Mutating a minibinder against a Clostridioides peptidoglycan-binding protein

The binder covered a largely hydrophobic surface on a peptidoglycan-binding protein from Clostridioides: a strand near the target's N-terminus, a second strand farther along the chain, and a neighboring helix. Every structure and binding outcome described here was predicted by computation, and none was measured.

Target sequence: MLKKLKKMLLITCCLFMMSSTAFAETQNSEGKSFTISGYTFMYENAPQEIKDKYKENCLDIGVEPQPNDEIFITPSELKTYSNIDMYSARSSSFTVTYHYSYYKVTGDKNYTVNTSTIVKYGNSGNPVHLVQLLLKKVGYALEVDSQFGNTTLSKVKSFQGSYGLTVDGIVGSATWKKFASATNLD

Starting binder, 68 residues: MTFEVDLDRLVKASGAFDDPDITTRIVQGIVKQNNEFYFLKLNVKRTKDGDGYKYKVLSSQYEEIPLD

Predicted structure:
Amino acid sequence: MLKKLKKMLLITCCLFMMSSTAFAETQNSEGKSFTISGYTFMYENAPQEIKDKYKENCLDIGVEPQPNDEIFITPSELKTYSNIDMYSARSSSFTVTYHYSYYKVTGDKNYTVNTSTIVKYGNSGNPVHLVQLLLKKVGYALEVDSQFGNTTLSKVKSFQGSYGLTVDGIVGSATWKKFASATNLD
Amino acid sequence: MTFEVDLDRLVKASGAFDDPDITTRIVQGIVKQNNEFYFLKLNVKRTKDGDGYKYKVLSSQYEEIPLD
């Protein structure tokens, strides 16, 4: 809770550009990968615009947002939110590799997703998180929030249409394979 | 570069000192200043101050958040 009189401190900080190399695209000697970097907010502490969008995505699929739910935002997306002044967030990154029968995600989260997995409207969790990371790497604007609502559905359909797939909004083996080539993971 | 920071608000939102035995923690946040976004890492010391706490920044770093 804020006190009646705000205590504002002037803090002189040193620029630390060398830390950005951990969040840049890297080439793995064992195979191809990409790393996507940004900032993670917890729902209860997120800027109102980010909270409102997350709540909308949850309501799309009939789930309740929880206080400690996490929303990953890239630097370019922060500009689209007009009323961010100062918020608690952590620096985070995800590295994605493709192994034909599965994807591996490491970094701020660590998991695998088999390409036999079907991801569609109404789903939540790590497979959705991966679809959203792949969509972002291709160039689509959306929050990475692990909720497959109307925004994620729209972007999957756009990806499918742009890459010559059946436009059904469902991520199956054909769409997983096209994601790999579109993001240079194969 | 110099930032105007509500340190008490940032510390509280971060949960950095939820463990009562911790007196020093890295506190992270995003600040918008002069229409640019900055990511701050603050090494913060907590000391008792009457019924509450006082926070002091021991060291600090910033990174400019890129636009693309």

At the start, the binder's first and fourth strands paired with the target's L9 to F16 stretch, while its second strand paired with the target's D85 and Y87. Each variant was built on the best design so far and compared with it.

1. E63L changed a glutamate in the binder's fourth strand that only grazed the target's L15 and S19. The prediction was essentially unchanged, and the mutation was dropped. Leucine merely brushed the target's L15, S20 and Y39, so the added hydrophobic surface apparently found little to bury itself against.

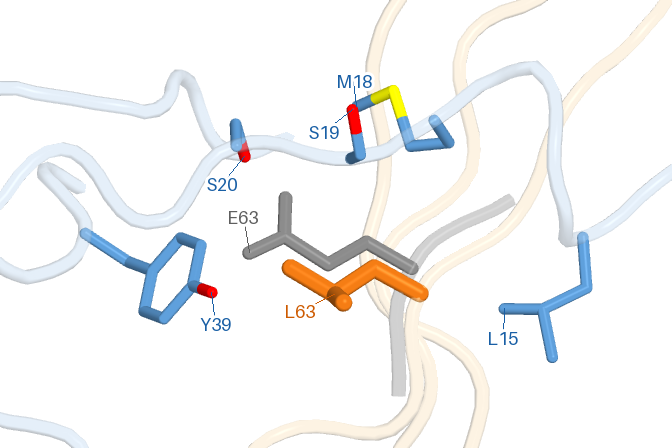
E63L near the target's L15, M18, S19, S20 and Y39, with the old side chain in gray, the new one in orange and target residues in blue. Here and below, any dashes link polar atoms that lie close in one sampled model; the text goes by what most predictions agree on, which may be fewer bonds.

2. G29A added a methyl group in the binder's second strand, where glycine lay in faint contact with the target's Y87, S88 and A89. The variant came out ahead in the prediction and became the best design so far. Alanine touched those residues just as lightly, but the binder's adjacent Q28 gained a backbone hydrogen bond with the target's A89 and packed against R90. Replacing a flexible glycine may have steadied the strand for pairing.

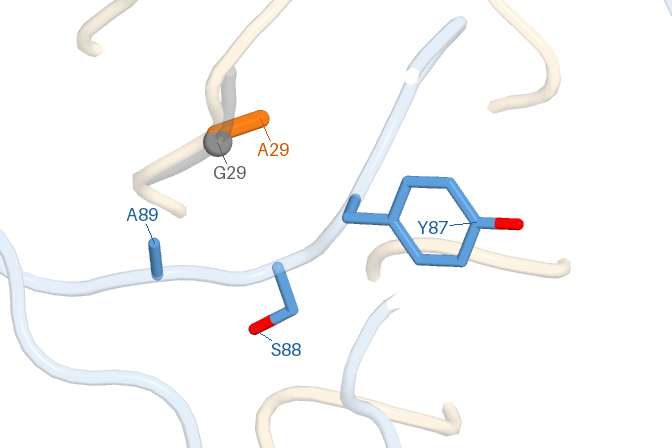
G29A beside the target's Y87, S88 and A89.

3. V5I/D6H altered the end of the binder's first strand. V5 paired with the backbone of the target's L9 and packed against I11 and M86, while D6 rested on M8 and M86. The modelled interface held level, and neither mutation was kept. Both new residues preserved those contacts and isoleucine also packed against L9, but the binder's V57 lost the target's I11. Packing seems to have been redistributed more than improved.

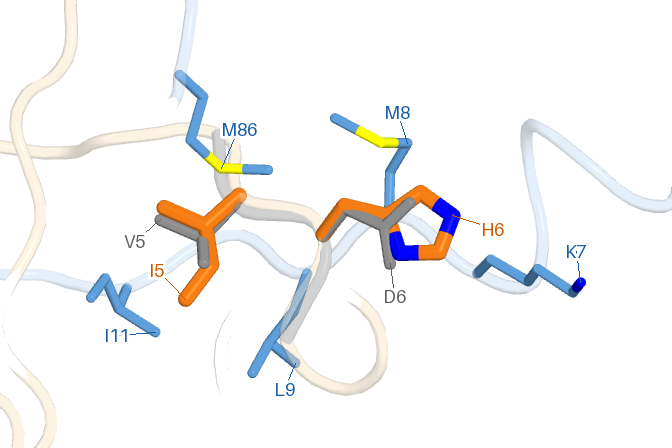
V5I/D6H with the target's K7, M8, L9, I11 and M86.

4. Q28E put a negative charge on a binder residue that paired with the target's A89, packed against R90 and hydrogen-bonded to the backbone of S91. It was computed to be neutral and was set aside. Glutamate made only glancing contacts and no salt bridge with R90. The contacts do not explain why losing glutamine's interactions cost so little.

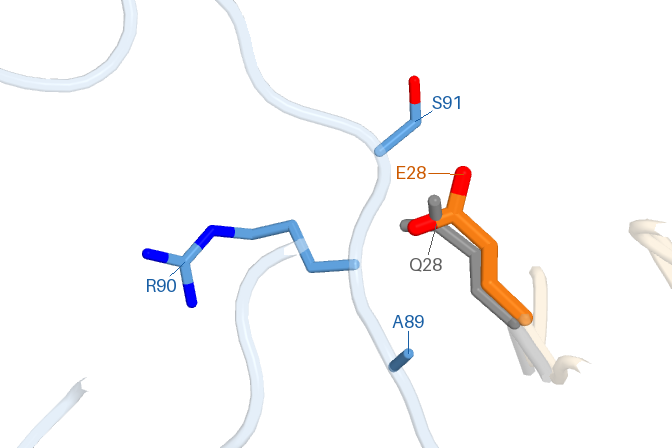
Q28E next to the target's A89, R90 and S91.

5. A29Y/F39Y introduced two tyrosines into the binder. A29 lightly touched the target's Y87 to A89, and F39, in the third strand, packed against the target's Y39, R90 and S91. The result was a large predicted loss, and the pair was discarded. The binder could no longer be placed with confidence, leaving no contacts to interpret. A bulky ring at position 29 might have crowded the paired strands, but this variant alone could not separate the mutations.

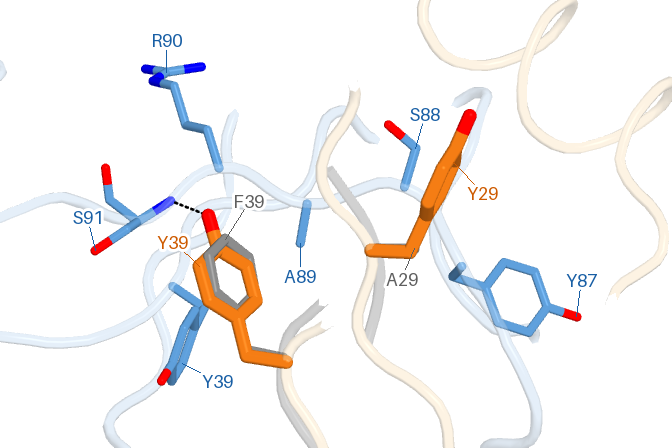
A29Y/F39Y with the target's Y39, Y87, S88, A89, R90 and S91.

6. I65V trimmed a residue in the binder's tail that packed against the target's Y39, P75 and L78. The modelled interface improved, and the mutation joined G29A in the best design so far. Valine retained those partners and added K79, and the backbones of the binder's V65 and P66 both hydrogen-bonded to that lysine. The smaller side chain probably let the tail settle closer to the target's helix.

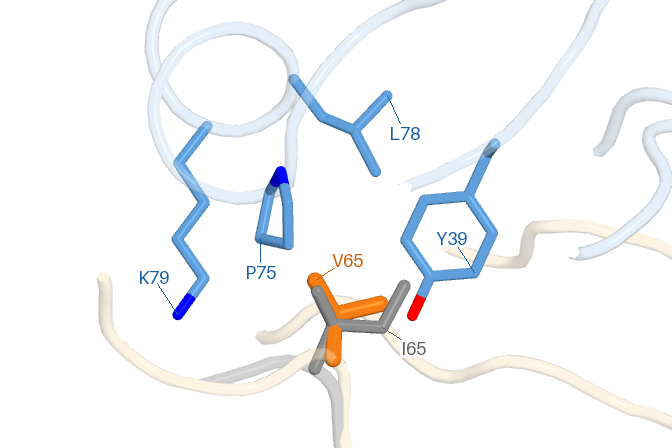
I65V against the target's Y39, P75, L78 and K79.

7. E4I replaced a glutamate in the binder's first strand that lay against the target's L10. The variant finished about even in the prediction and was not kept. Isoleucine packed on both M8 and L10 of the target, a sensible hydrophobic match, but glutamate's own methylene groups may already have supplied the packing that mattered.

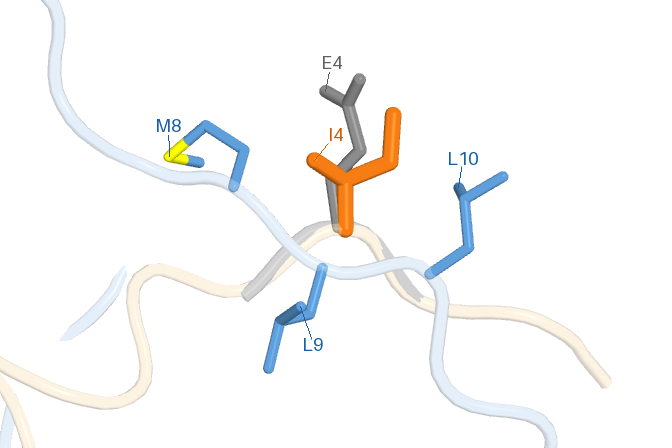
E4I alongside the target's M8, L9 and L10.

8. A13Q/Q28E combined a mutation in the binder's helix with one seen earlier. A13 packed against the target's N45 and hydrogen-bonded to it through the backbone, while Q28 contacted A89, R90 and S91. The pair was computed to be favorable, and both mutations were carried forward. Q13 kept the N45 contacts, packed against the target's Y87 and hydrogen-bonded to the backbone of S88, whereas E28 retained only the pairing with A89. Since Q28E had been neutral on an earlier design, glutamine's longer reach at position 13 was the likelier cause, though A13Q was never tested alone.

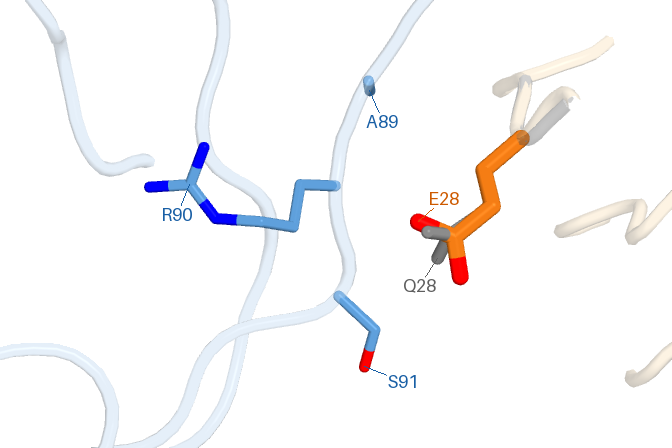
The Q28E mutation of this variant, with the target's A89, R90 and S91.

9. R9K exchanged one positive residue for another in the binder's helix. Arginine formed a salt bridge with the target's D85, packed on M86 and hydrogen-bonded to its backbone. There was neither a predicted gain nor a loss, so arginine stayed. Lysine preserved the salt bridge and hydrogen bond while shifting its packing to Y87, suggesting that either long, positive side chain could serve.

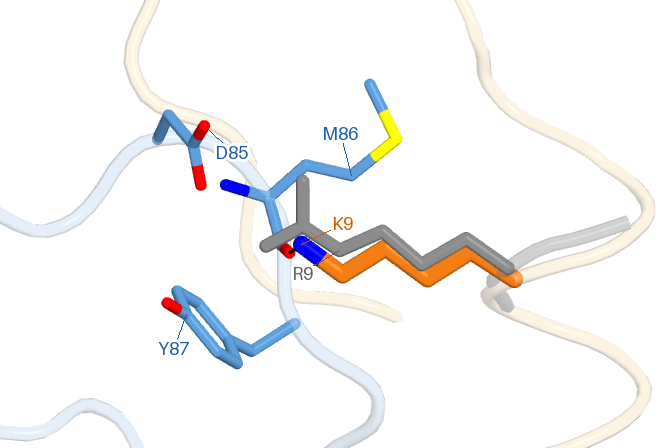
R9K facing the target's D85, M86 and Y87.

10. V31Y/Y62E changed the binder's second and fourth strands. V31 packed on the target's M86, while Y62 packed along C13, C14 and L15 and paired with the backbones of C14 and F16. This variant came out far behind in the prediction and was dropped. Y31 still touched M86, but E62 barely met the target, and the binder's M1 and F3 lost their hold on C13. Trading an aromatic ring for a charge beside this hydrophobic stretch plausibly loosened the pairing, although the extra bulk at position 31 could have contributed.

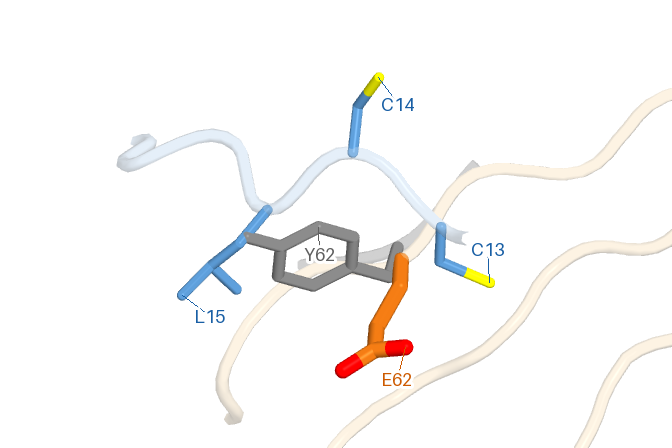
The Y62E mutation of this variant, with the target's C13, C14 and L15.

11. F39Y/Q61E modified the binder's F39, which contacted the target's Y39, R90 and S91, and its Q61, which lay on F16. The computed outcome hardly moved, and the pair was not adopted. E61 still packed on F16. The new tyrosine lost R90, but the binder's E28 picked it up and hydrogen-bonded to the backbone of S91, perhaps compensating.

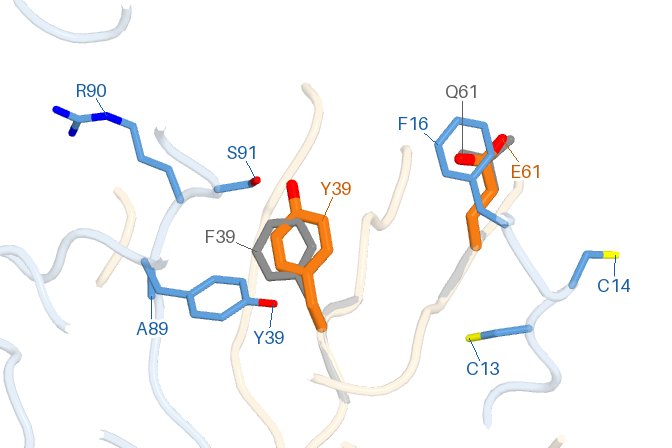
F39Y/Q61E with the target's C13, C14, F16, Y39, A89, R90 and S91.

12. F39Y was next tested alone, adding a hydroxyl to the binder ring that packed against the target's Y39, R90 and S91. It too was level in the prediction, and phenylalanine remained. Contact with R90 again passed to the binder's E28. This tolerance pointed to A29Y as the likely source of the predicted loss in variant 5, although that variant had been built on an earlier design.

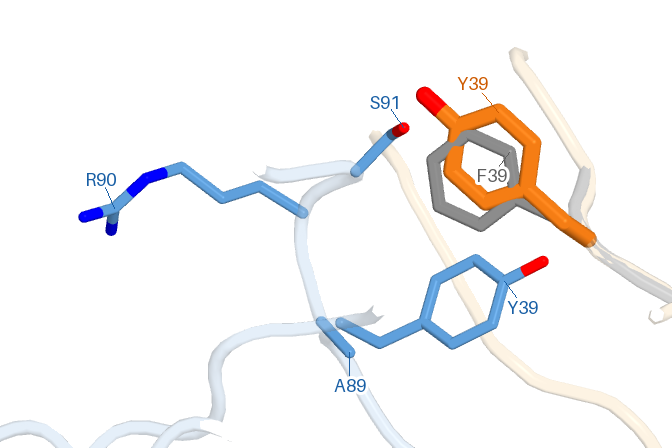
F39Y beside the target's Y39, A89, R90 and S91.

13. Q61E by itself charged the binder residue resting on the target's F16. The modelled interface neither improved nor deteriorated, and the mutation was left out. Glutamate made the same contact, probably because packing relied on the carbon portion that the two side chains share.

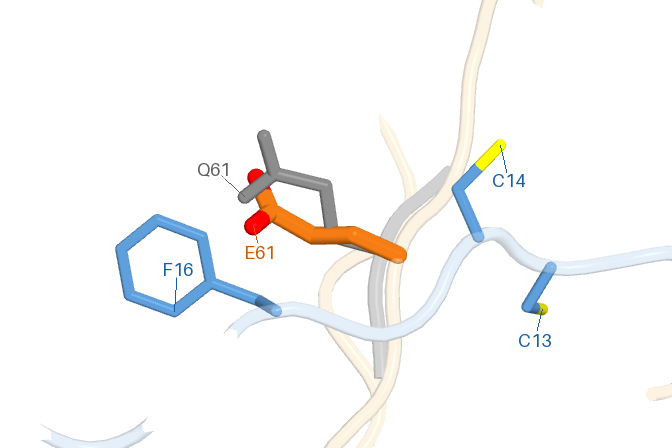
Q61E near the target's C13, C14 and F16.

14. G15K placed a long, positive side chain in a binder loop, where glycine had no persistent contact with the target. The mutation was computed to make no real difference and was not retained. Lysine did form a salt bridge with the target's E44 and a hydrogen bond with N68. Polar contacts at an interface's edge compete with water and restrain a flexible side chain, which may have cancelled their benefit.

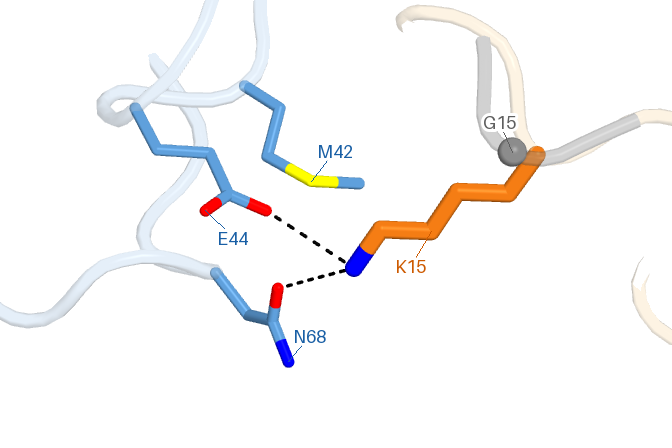
G15K with the target's M42, E44 and N68.

15. L10D substituted aspartate for a leucine in the binder's helix that packed against the target's M86 and Y87. The modelled interface deteriorated sharply, and leucine was kept. No reliable binding arrangement emerged for the variant. Most likely, the mutation removed important hydrophobic packing and left a charge in a poorly hydrated spot.

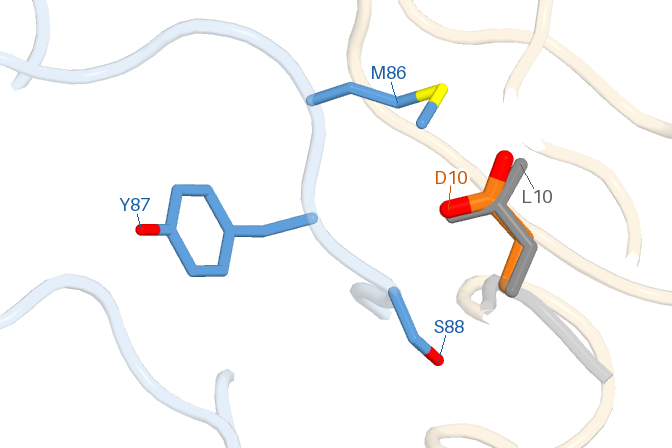
L10D laid onto the earlier design's pose, with the target's M86, Y87 and S88.

The best design overall was variant 8, carrying A13Q/Q28E/G29A/I65V. It came out far ahead of the starting binder in the prediction, with a confidently modelled interface.

Final binder: MTFEVDLDRLVKQSGAFDDPDITTRIVEAIVKQNNEFYFLKLNVKRTKDGDGYKYKVLSSQYEEVPLD

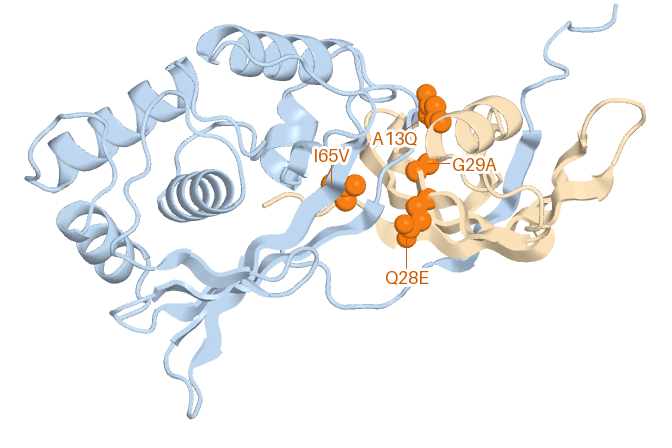
The final complex, with the target in pale blue, the binder in pale orange and side chains that differ from the start as orange spheres.

For this target, the predictions favored backbone pairing along both L9 to F16 and D85 to A89, supported by hydrophobic side chains. On the binder, that meant leucine at position 10 against the target's M86 and Y87, and probably an aromatic residue at 62 along C13 to L15. The binder's F3, I30 and F37 also packed into the interface, but were never varied. Alanine was preferred to glycine at binder position 29, valine to isoleucine at 65, and probably glutamine to alanine at 13. Either arginine or lysine suited position 9, opposite the target's D85, and either phenylalanine or tyrosine suited 39.

The predictions argued against a negative charge at binder position 10 and, less certainly because they were tested in pairs, against a charge at 62 or bulky rings at 29 and 31. Extra hydrophobicity at 4 or 63 and an added salt bridge at 15 brought no predicted gain.